Substitutions in a nanobody against an Elsinoe australis EthD domain-containing protein

The target was the EthD domain-containing protein from Elsinoe australis.

Target sequence: MSDGKFSIQVLYPASAAPTFNMDYYINVHVKKATDAFKDAGILSCIVSQLDPSSGYCVSTMMIFESKEAVEKNMSGPVAEELRNDVPNFSSEEPISLAGGVVSML

Starting nanobody, numbered sequentially along the chain: QVQLQESGGGLVQAGGSLRLSCAASGRGFSKYVMGWFRQAPGKEREFVATVSSNGRRTVYADFVKGRFTLSRDNAKNMVYLQMNSLKPEDTAVYYCGAAAFMINPDSPKIYAYWGQGTQVTVSS

Co-folded model of the target and the binder:
Amino acid sequence: MSDGKFSIQVLYPASAAPTFNMDYYINVHVKKATDAFKDAGILSCIVSQLDPSSGYCVSTMMIFESKEAVEKNMSGPVAEELRNDVPNFSSEEPISLAGGVVSML
Amino acid sequence: QVQLQESGGGLVQAGGSLRLSCAASGRGFSKYVMGWFRQAPGKEREFVATVSSNGRRTVYADFVKGRFTLSRDNAKNMVYLQMNSLKPEDTAVYYCGAAAFMINPDSPKIYAYWGQGTQVTVSS
């Protein structure tokens, strides 16, 4: 069984761009997420502002030490808090993409 | 917190249909990702299908092959699994589960809440 690193990419649709509150997102939402996950295996968190012509306006990439670390945190009570916080910064719900990390350079 | 109760199971002939229901009580149903899993005796709980909280994204296990349709009614706090063209291999206890995020939805480990299950038996 692979114990390799695991990634989650959260993508906000381009339609959220006009009113997306980046300062709240970074300083409140993402900070809450990374603080809650720091003892639960999060290794990095990168927030990117995207060209909306791609179909998305914001990407957040998180790397976790394992798939198990991700799954444990997603069933915990902080996950519900983070889900409920989304309307405070985005008019649109994000999509999440997850997968095993196969290479890091 | 949400509590889940499945219903609609029973005995059906191969090729027949059943509609399973999952009734949710408690707060915030419309915010949960909802999934169906099944478990046959002596086997691990197997992913069937999951639907996003707003109903816009649905993922099915490969074995479904268009035979099952998952839907939700957030006004009624209900999730439905329409199962058509049933086969004896579909015999199992079917469980609904609730998760905060649609991340690894085929893993039972992301679901925080589960119902008690409903038996589906497909005879040949």

All structures and binding changes came from computer prediction, not from laboratory measurement.

Design 1. Changing the nanobody's Arg57 to Phe, in CDR2, scored far below the starting design, which served as the baseline. Arg57 had only grazed the target's Ser96, and the variant could not be placed reliably on the target. So faint a contact did not explain so large a drop.

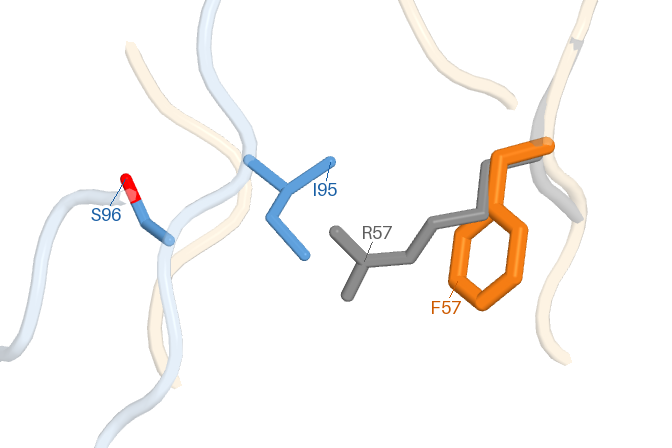
Arg57 to Phe overlaid on the baseline pose, with the old side chain gray, the new one orange, and target Ile95 and Ser96 blue. Throughout, dashed lines are the polar contacts of just the one model drawn; the text follows the consensus of the predictions, so the two can differ.

Design 2. Tyr32 to Phe in CDR1, together with Phe101 to Ile in CDR3, was strongly disfavored by the calculation. Tyr32 had hydrogen-bonded to the target's Glu80 and lain against its Arg83, while Phe101 had covered target Met74, Ala79, Leu82 and Arg83. No dependable complex emerged, and the effects of removing a hydroxyl and a ring could not be separated.

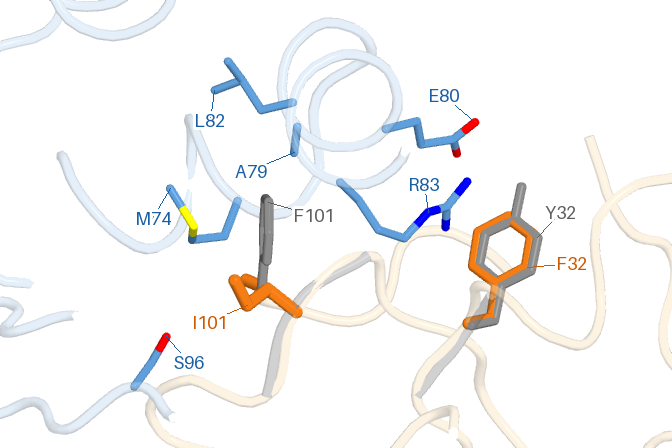
Tyr32 to Phe and Phe101 to Ile overlaid on the baseline pose, near target Met74, Glu80 and Arg83.

Design 3. Tyr32 to Gln was predicted to be harmless, scoring about level with the baseline. Glutamine kept only a marginal contact with the target's Glu80, giving up the hydrogen bond and the packing against Arg83. Those interactions therefore seemed dispensable, but with no gain, Tyr32 stayed.

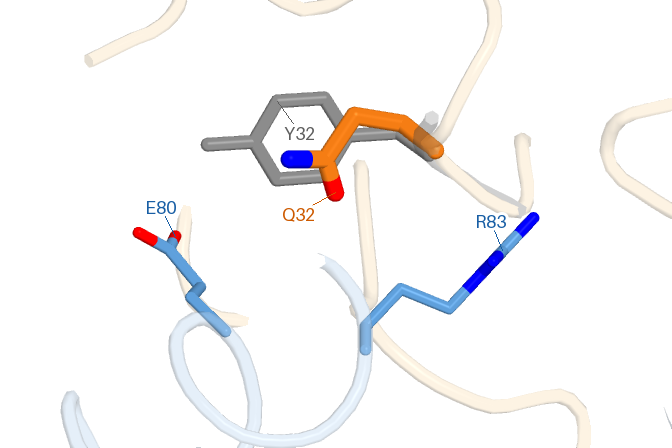
Tyr32 to Gln beside target Glu80 and Arg83.

Design 4. Lys31 to Ala, in CDR1, was expected to hurt binding badly, and its pose was uncertain. Lys31 had rested against the target's Arg83 and hydrogen-bonded to it through the backbone. Alanine has the same backbone, so the loss of the long side chain was the likelier cause.

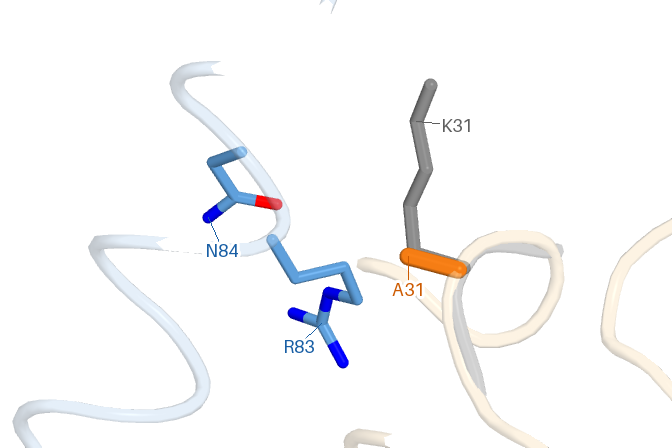
Lys31 to Ala overlaid on the baseline pose, near target Arg83 and Asn84.

Design 5. Tyr113 to Phe, in CDR3, scored far below the baseline and gave no trustworthy pose. The tyrosine had both packed against and hydrogen-bonded to the target's Glu80. Phenylalanine lacks only the hydroxyl, which suggested that this group mattered beside the acidic side chain.

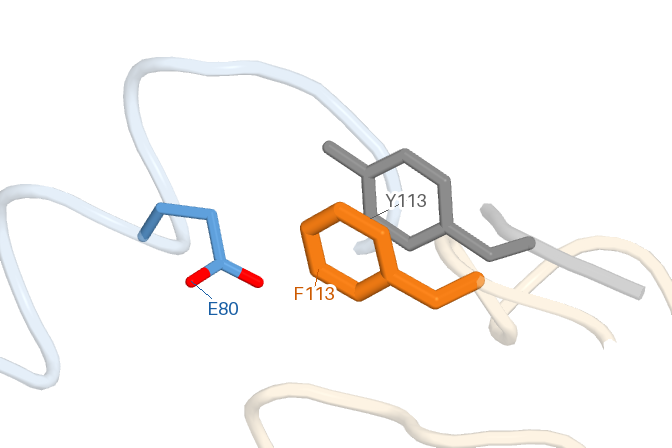
Tyr113 to Phe beside target Glu80.

Design 6. With Ile103 to Arg, in CDR3, the nanobody was expected to be a much weaker binder. Ile103 had sat among the target's Ile8, Met74 and Ser96, where strands meet a helix. The variant found no reliable placement, plausibly because a long, charged side chain suits this largely nonpolar patch poorly.

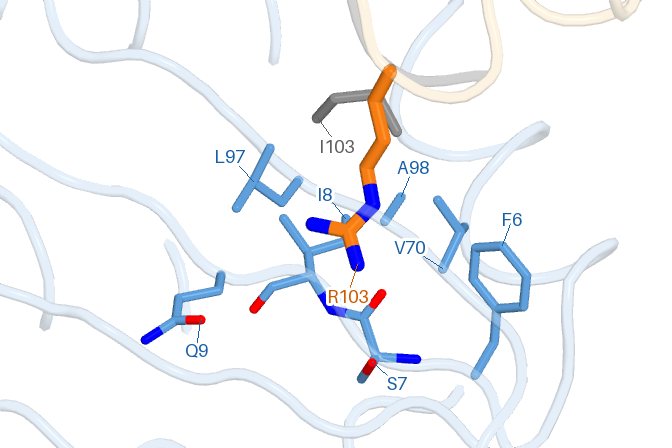
Ile103 to Arg overlaid on the baseline pose, near target Phe6, Ile8, Val70 and Ala98.

Design 7. Ile110 to Arg, also in CDR3, was predicted to be very harmful. The isoleucine had leaned on the target's Glu71 and Met74. Arginine might in principle pair with that glutamate, but no convincing complex formed, hinting that compact nonpolar packing counted for more.

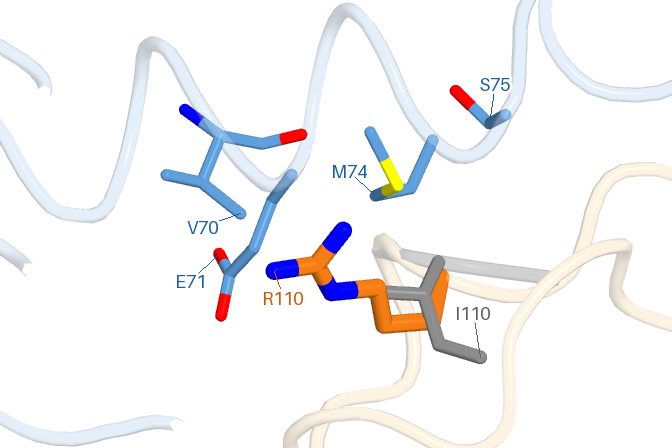
Ile110 to Arg overlaid on the baseline pose, near target Glu71 and Met74.

Design 8. The calculation heavily disfavored Phe101 to Ser, leaving the binding mode unresolved. The ring had lain across the target's Met74, Ala79, Leu82 and Arg83. A small polar side chain probably left that greasy helical surface without a hydrophobic partner.

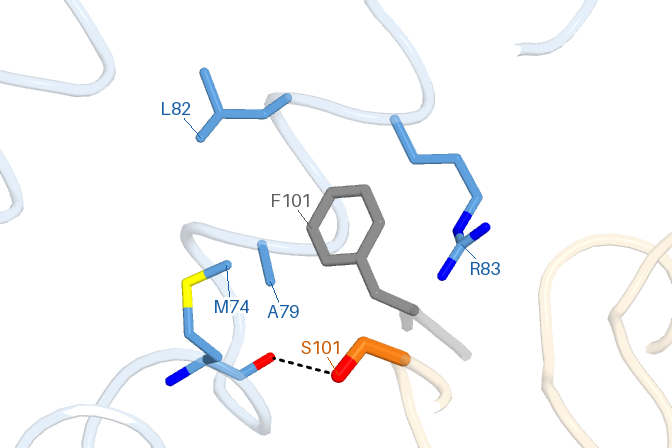
Phe101 to Ser beside target Met74, Ala79, Leu82 and Arg83.

Design 9. Lys31 to Asp scored far below the baseline, with no credible pose. An acid next to the target's Arg83 looks attractive by charge, yet aspartate, like alanine, is short. Both results fitted a need for lysine's long chain against the arginine, although its positive charge could also have mattered.

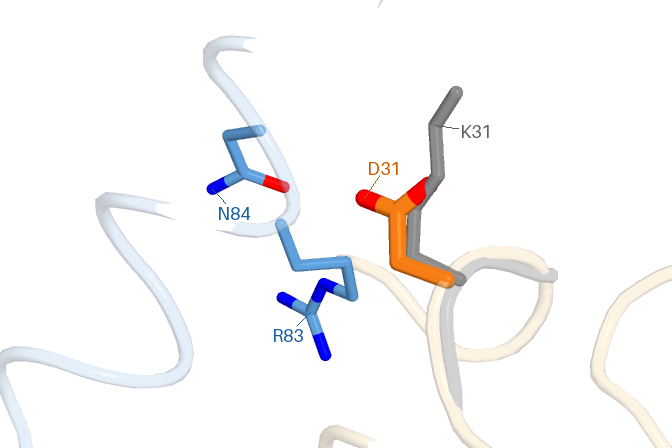
Lys31 to Asp overlaid on the baseline pose, near target Arg83 and Asn84.

Design 10. Tyr113 to Asp was expected to weaken binding greatly, and the complex could not be modelled with confidence. The substitution removed the ring and hydroxyl that had met the target's Glu80, and probably brought two negative charges close together.

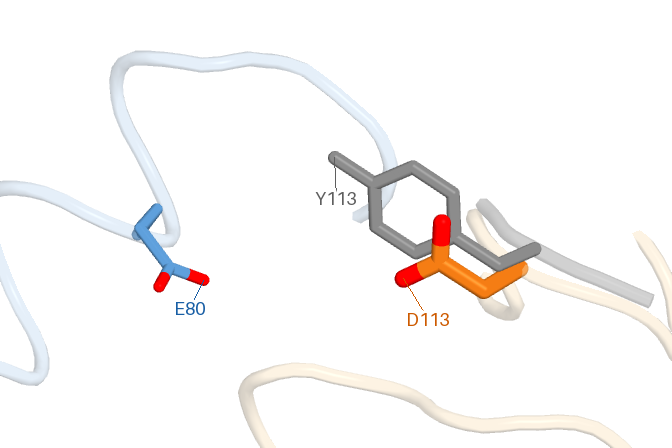
Tyr113 to Asp beside target Glu80.

Design 11. Ser53 to Gly in CDR2, combined with Ala100 to Phe in CDR3, scored above the baseline and replaced it. Position 53 made no lasting target contact with either residue. Ala100 had touched the target's Ala79 and Glu80, and phenylalanine reached Ser75 and Arg83 as well. Elsewhere, the nanobody's Arg57 gained a hydrogen bond to the backbone of target Ser96, while Tyr32 and Tyr113 lost theirs to Glu80 and Ile103 left Met74. Wider coverage of the helical surface was a plausible benefit, but neither substitution was tested alone.

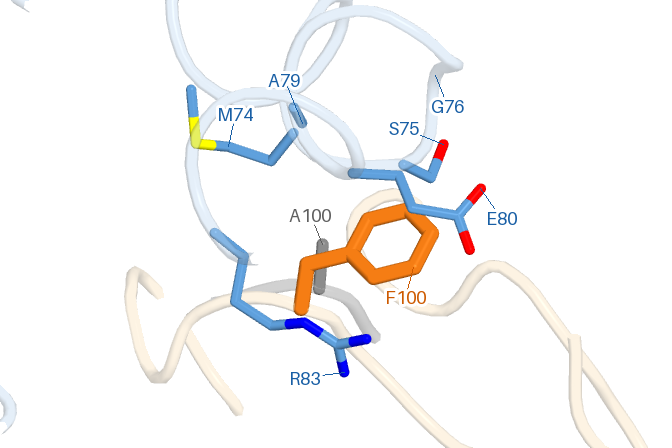
Ala100 to Phe beside target Ser75, Ala79, Glu80 and Arg83.

Design 12. Arg57 to Tyr with Phe100 to Leu was strongly disfavored against the new baseline and yielded no dependable pose. Tyrosine replaced the arginine that had bonded to the target's Ser96 backbone, and leucine replaced the ring spanning its Ser75 to Arg83. Either could have been responsible, though an aromatic at position 57 had already fared poorly alone.

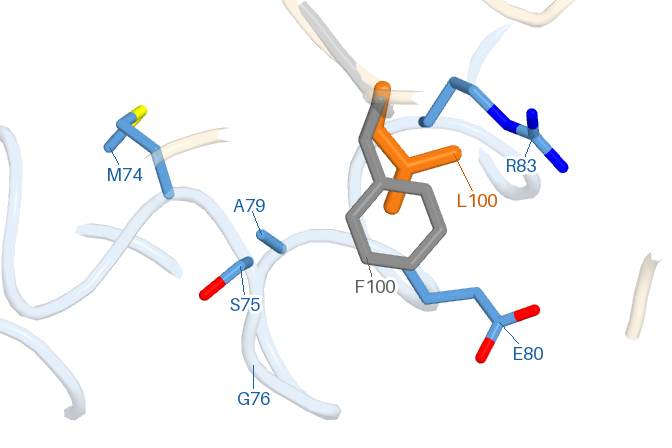
Phe100 to Leu overlaid on the baseline pose, near target Ser75, Ala79, Glu80 and Arg83.

Design 13. Phe100 to His plus Ile110 to Ala was predicted to be very harmful, with no reliable placement. Histidine offered a more polar ring to the target's Ser75, Ala79, Glu80 and Arg83, and alanine removed most of the side chain that had met its Glu71 and Met74. Reduced hydrophobic contact at either site could have explained the result.

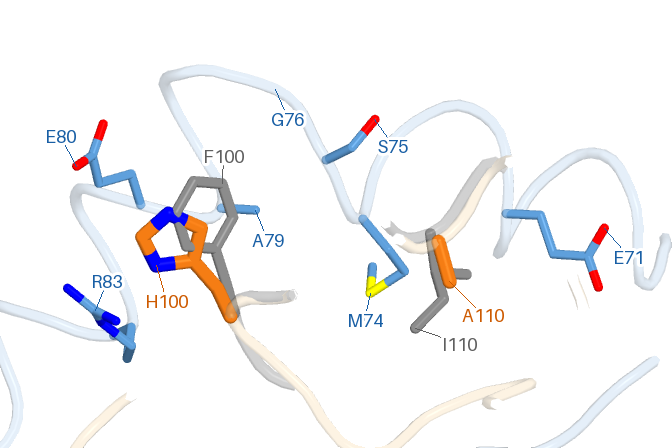
Phe100 to His and Ile110 to Ala overlaid on the baseline pose, near target Glu71, Met74, Ala79 and Arg83.

Design 14. Asn104 to Leu, in CDR3, was expected to help and became the baseline. Asparagine had touched the target's Phe6 and hydrogen-bonded to its Glu71. Leucine gave up that bond, kept Phe6 and reached Lys67 and Val70, suggesting that this spot preferred a nonpolar residue. The nanobody's Phe101 and Ile103 also regained target Met74, and Tyr32 recovered its bond to Glu80. In exchange, Arg57 lost its bond to target Ser96, Ile110 left Met74, and Ala112 left Ser75.

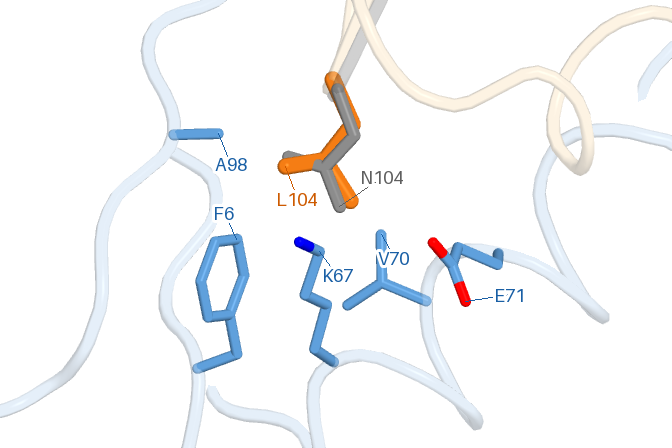
Asn104 to Leu beside target Phe6, Lys67, Val70 and Glu71.

Design 15. Met102 to Trp, in CDR3, was favored by the calculation and carried forward as the baseline. Both residues merely brushed the target's Ser96, so direct contact did not explain the gain. The nanobody's Tyr32 and Phe100 picked up packing against target Arg83, and Tyr113 against Glu80, while Lys31 lost its backbone hydrogen bond to Arg83. The bulky indole may have acted indirectly by adjusting the loop.

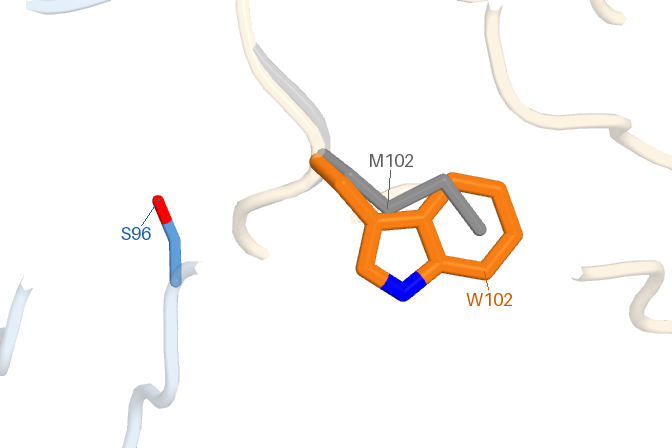
Met102 to Trp beside target Ser96.

Design 16. Phe101 to Val scored about the same as the baseline and was not kept. Valine held on to the target's Met74 but lost Ala79, Leu82 and Arg83. The nanobody's Phe100 traded target Arg83 for Gly76, Ile110 left Glu71, and Tyr113 lost its bond to Glu80. Set beside the serine result, this suggested that hydrophobic character mattered more than the ring, although the two were tested on different baselines.

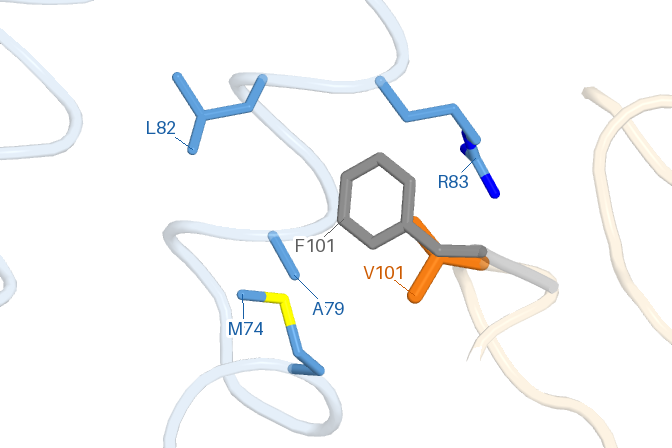
Phe101 to Val beside target Met74, Ala79, Leu82 and Arg83.

Design 17. Ile103 to Ser together with Tyr113 to Asn was expected to give a much weaker binder. Where isoleucine had packed against the target's Ile8, Met74 and Ser96, serine only skimmed Ile8, Met74 and Ala98. Asparagine lost the tyrosine's hold on target Glu80. The nanobody's Tyr32 and Phe101 also shed contacts, while Arg57 regained its bond to target Ser96. Both smaller, polar residues probably loosened the fit, but their shares were unknown.

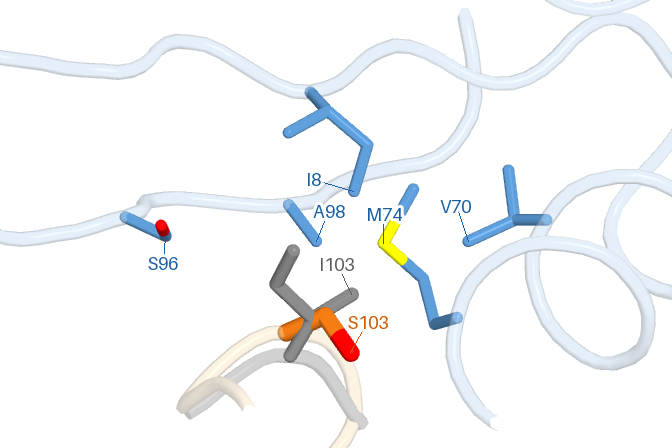
Ile103 to Ser beside target Ile8, Met74, Ser96 and Ala98.

Design 18. Tyr111 to Asn, in CDR3, scored far below the baseline and left the pose uncertain. Tyr111 had scarcely reached the target's Ser75, so the interface contacts did not account for this. Its ring may instead have supported the loop's shape.

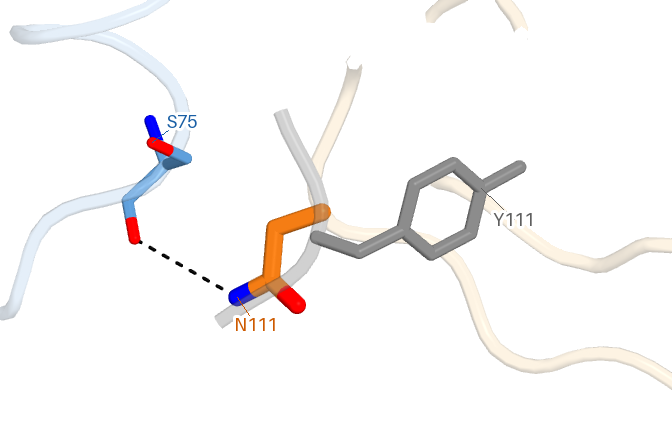
Tyr111 to Asn beside target Ser75.

Design 19. Tyr113 to Trp was predicted to hurt considerably. Tryptophan made only glancing contact with the target's Glu80, in place of tyrosine's packing and hydrogen bond, and the nanobody's Tyr32 lost its contacts with Glu80 and Arg83. With the phenylalanine result, this implied that an aromatic ring alone was insufficient.

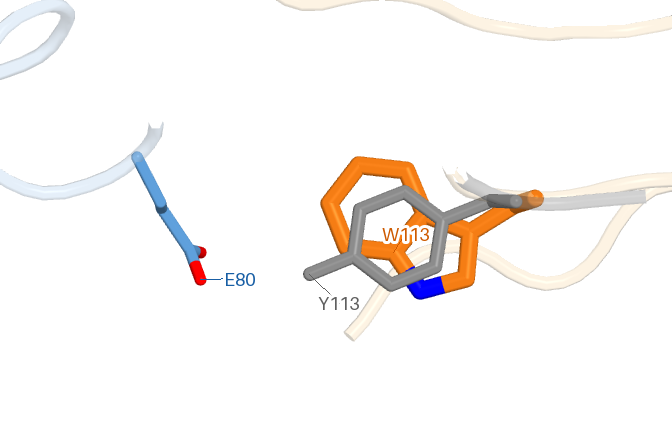
Tyr113 to Trp beside target Glu80.

Design 15 was the best overall, combining Ser53 to Gly, Ala100 to Phe, Met102 to Trp and Asn104 to Leu. It scored far above the starting nanobody and had a confidently predicted interface.

Final sequence: QVQLQESGGGLVQAGGSLRLSCAASGRGFSKYVMGWFRQAPGKEREFVATVSGNGRRTVYADFVKGRFTLSRDNAKNMVYLQMNSLKPEDTAVYYCGAAFFWILPDSPKIYAYWGQGTQVTVSS

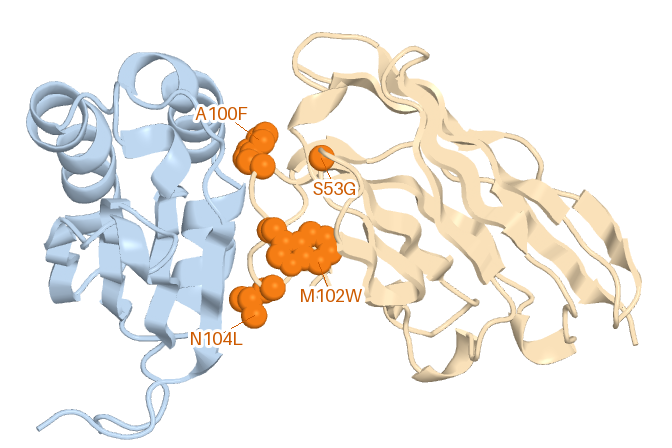
The final complex, with the target pale blue, the nanobody pale orange and the substituted side chains as orange spheres.

Against this target, the predictions favored a largely hydrophobic CDR3. Phe100 and Phe101 covered the target's helical surface from Met74 to Arg83, Ile103 met its Ile8, Met74 and Ser96, Leu104 met Phe6 and Lys67, and Ile110 rested on Glu71. Position 101 tolerated valine, and tryptophan was preferred over methionine at 102, while Phe100 was favored only in combination with Gly53. Around this core, Ser107 hydrogen-bonded to target Glu71 and the Lys109 backbone to Ser75, though neither position was varied.

The calculations also favored keeping Lys31 against the target's Arg83 and Tyr113 against its Glu80, whereas Tyr32 could give way to glutamine. They argued against arginine at 103 or 110, serine at 101, short side chains at 31 and every replacement tried at 113. Arg57 and Tyr111 also appeared best left alone, despite making little direct contact with the target.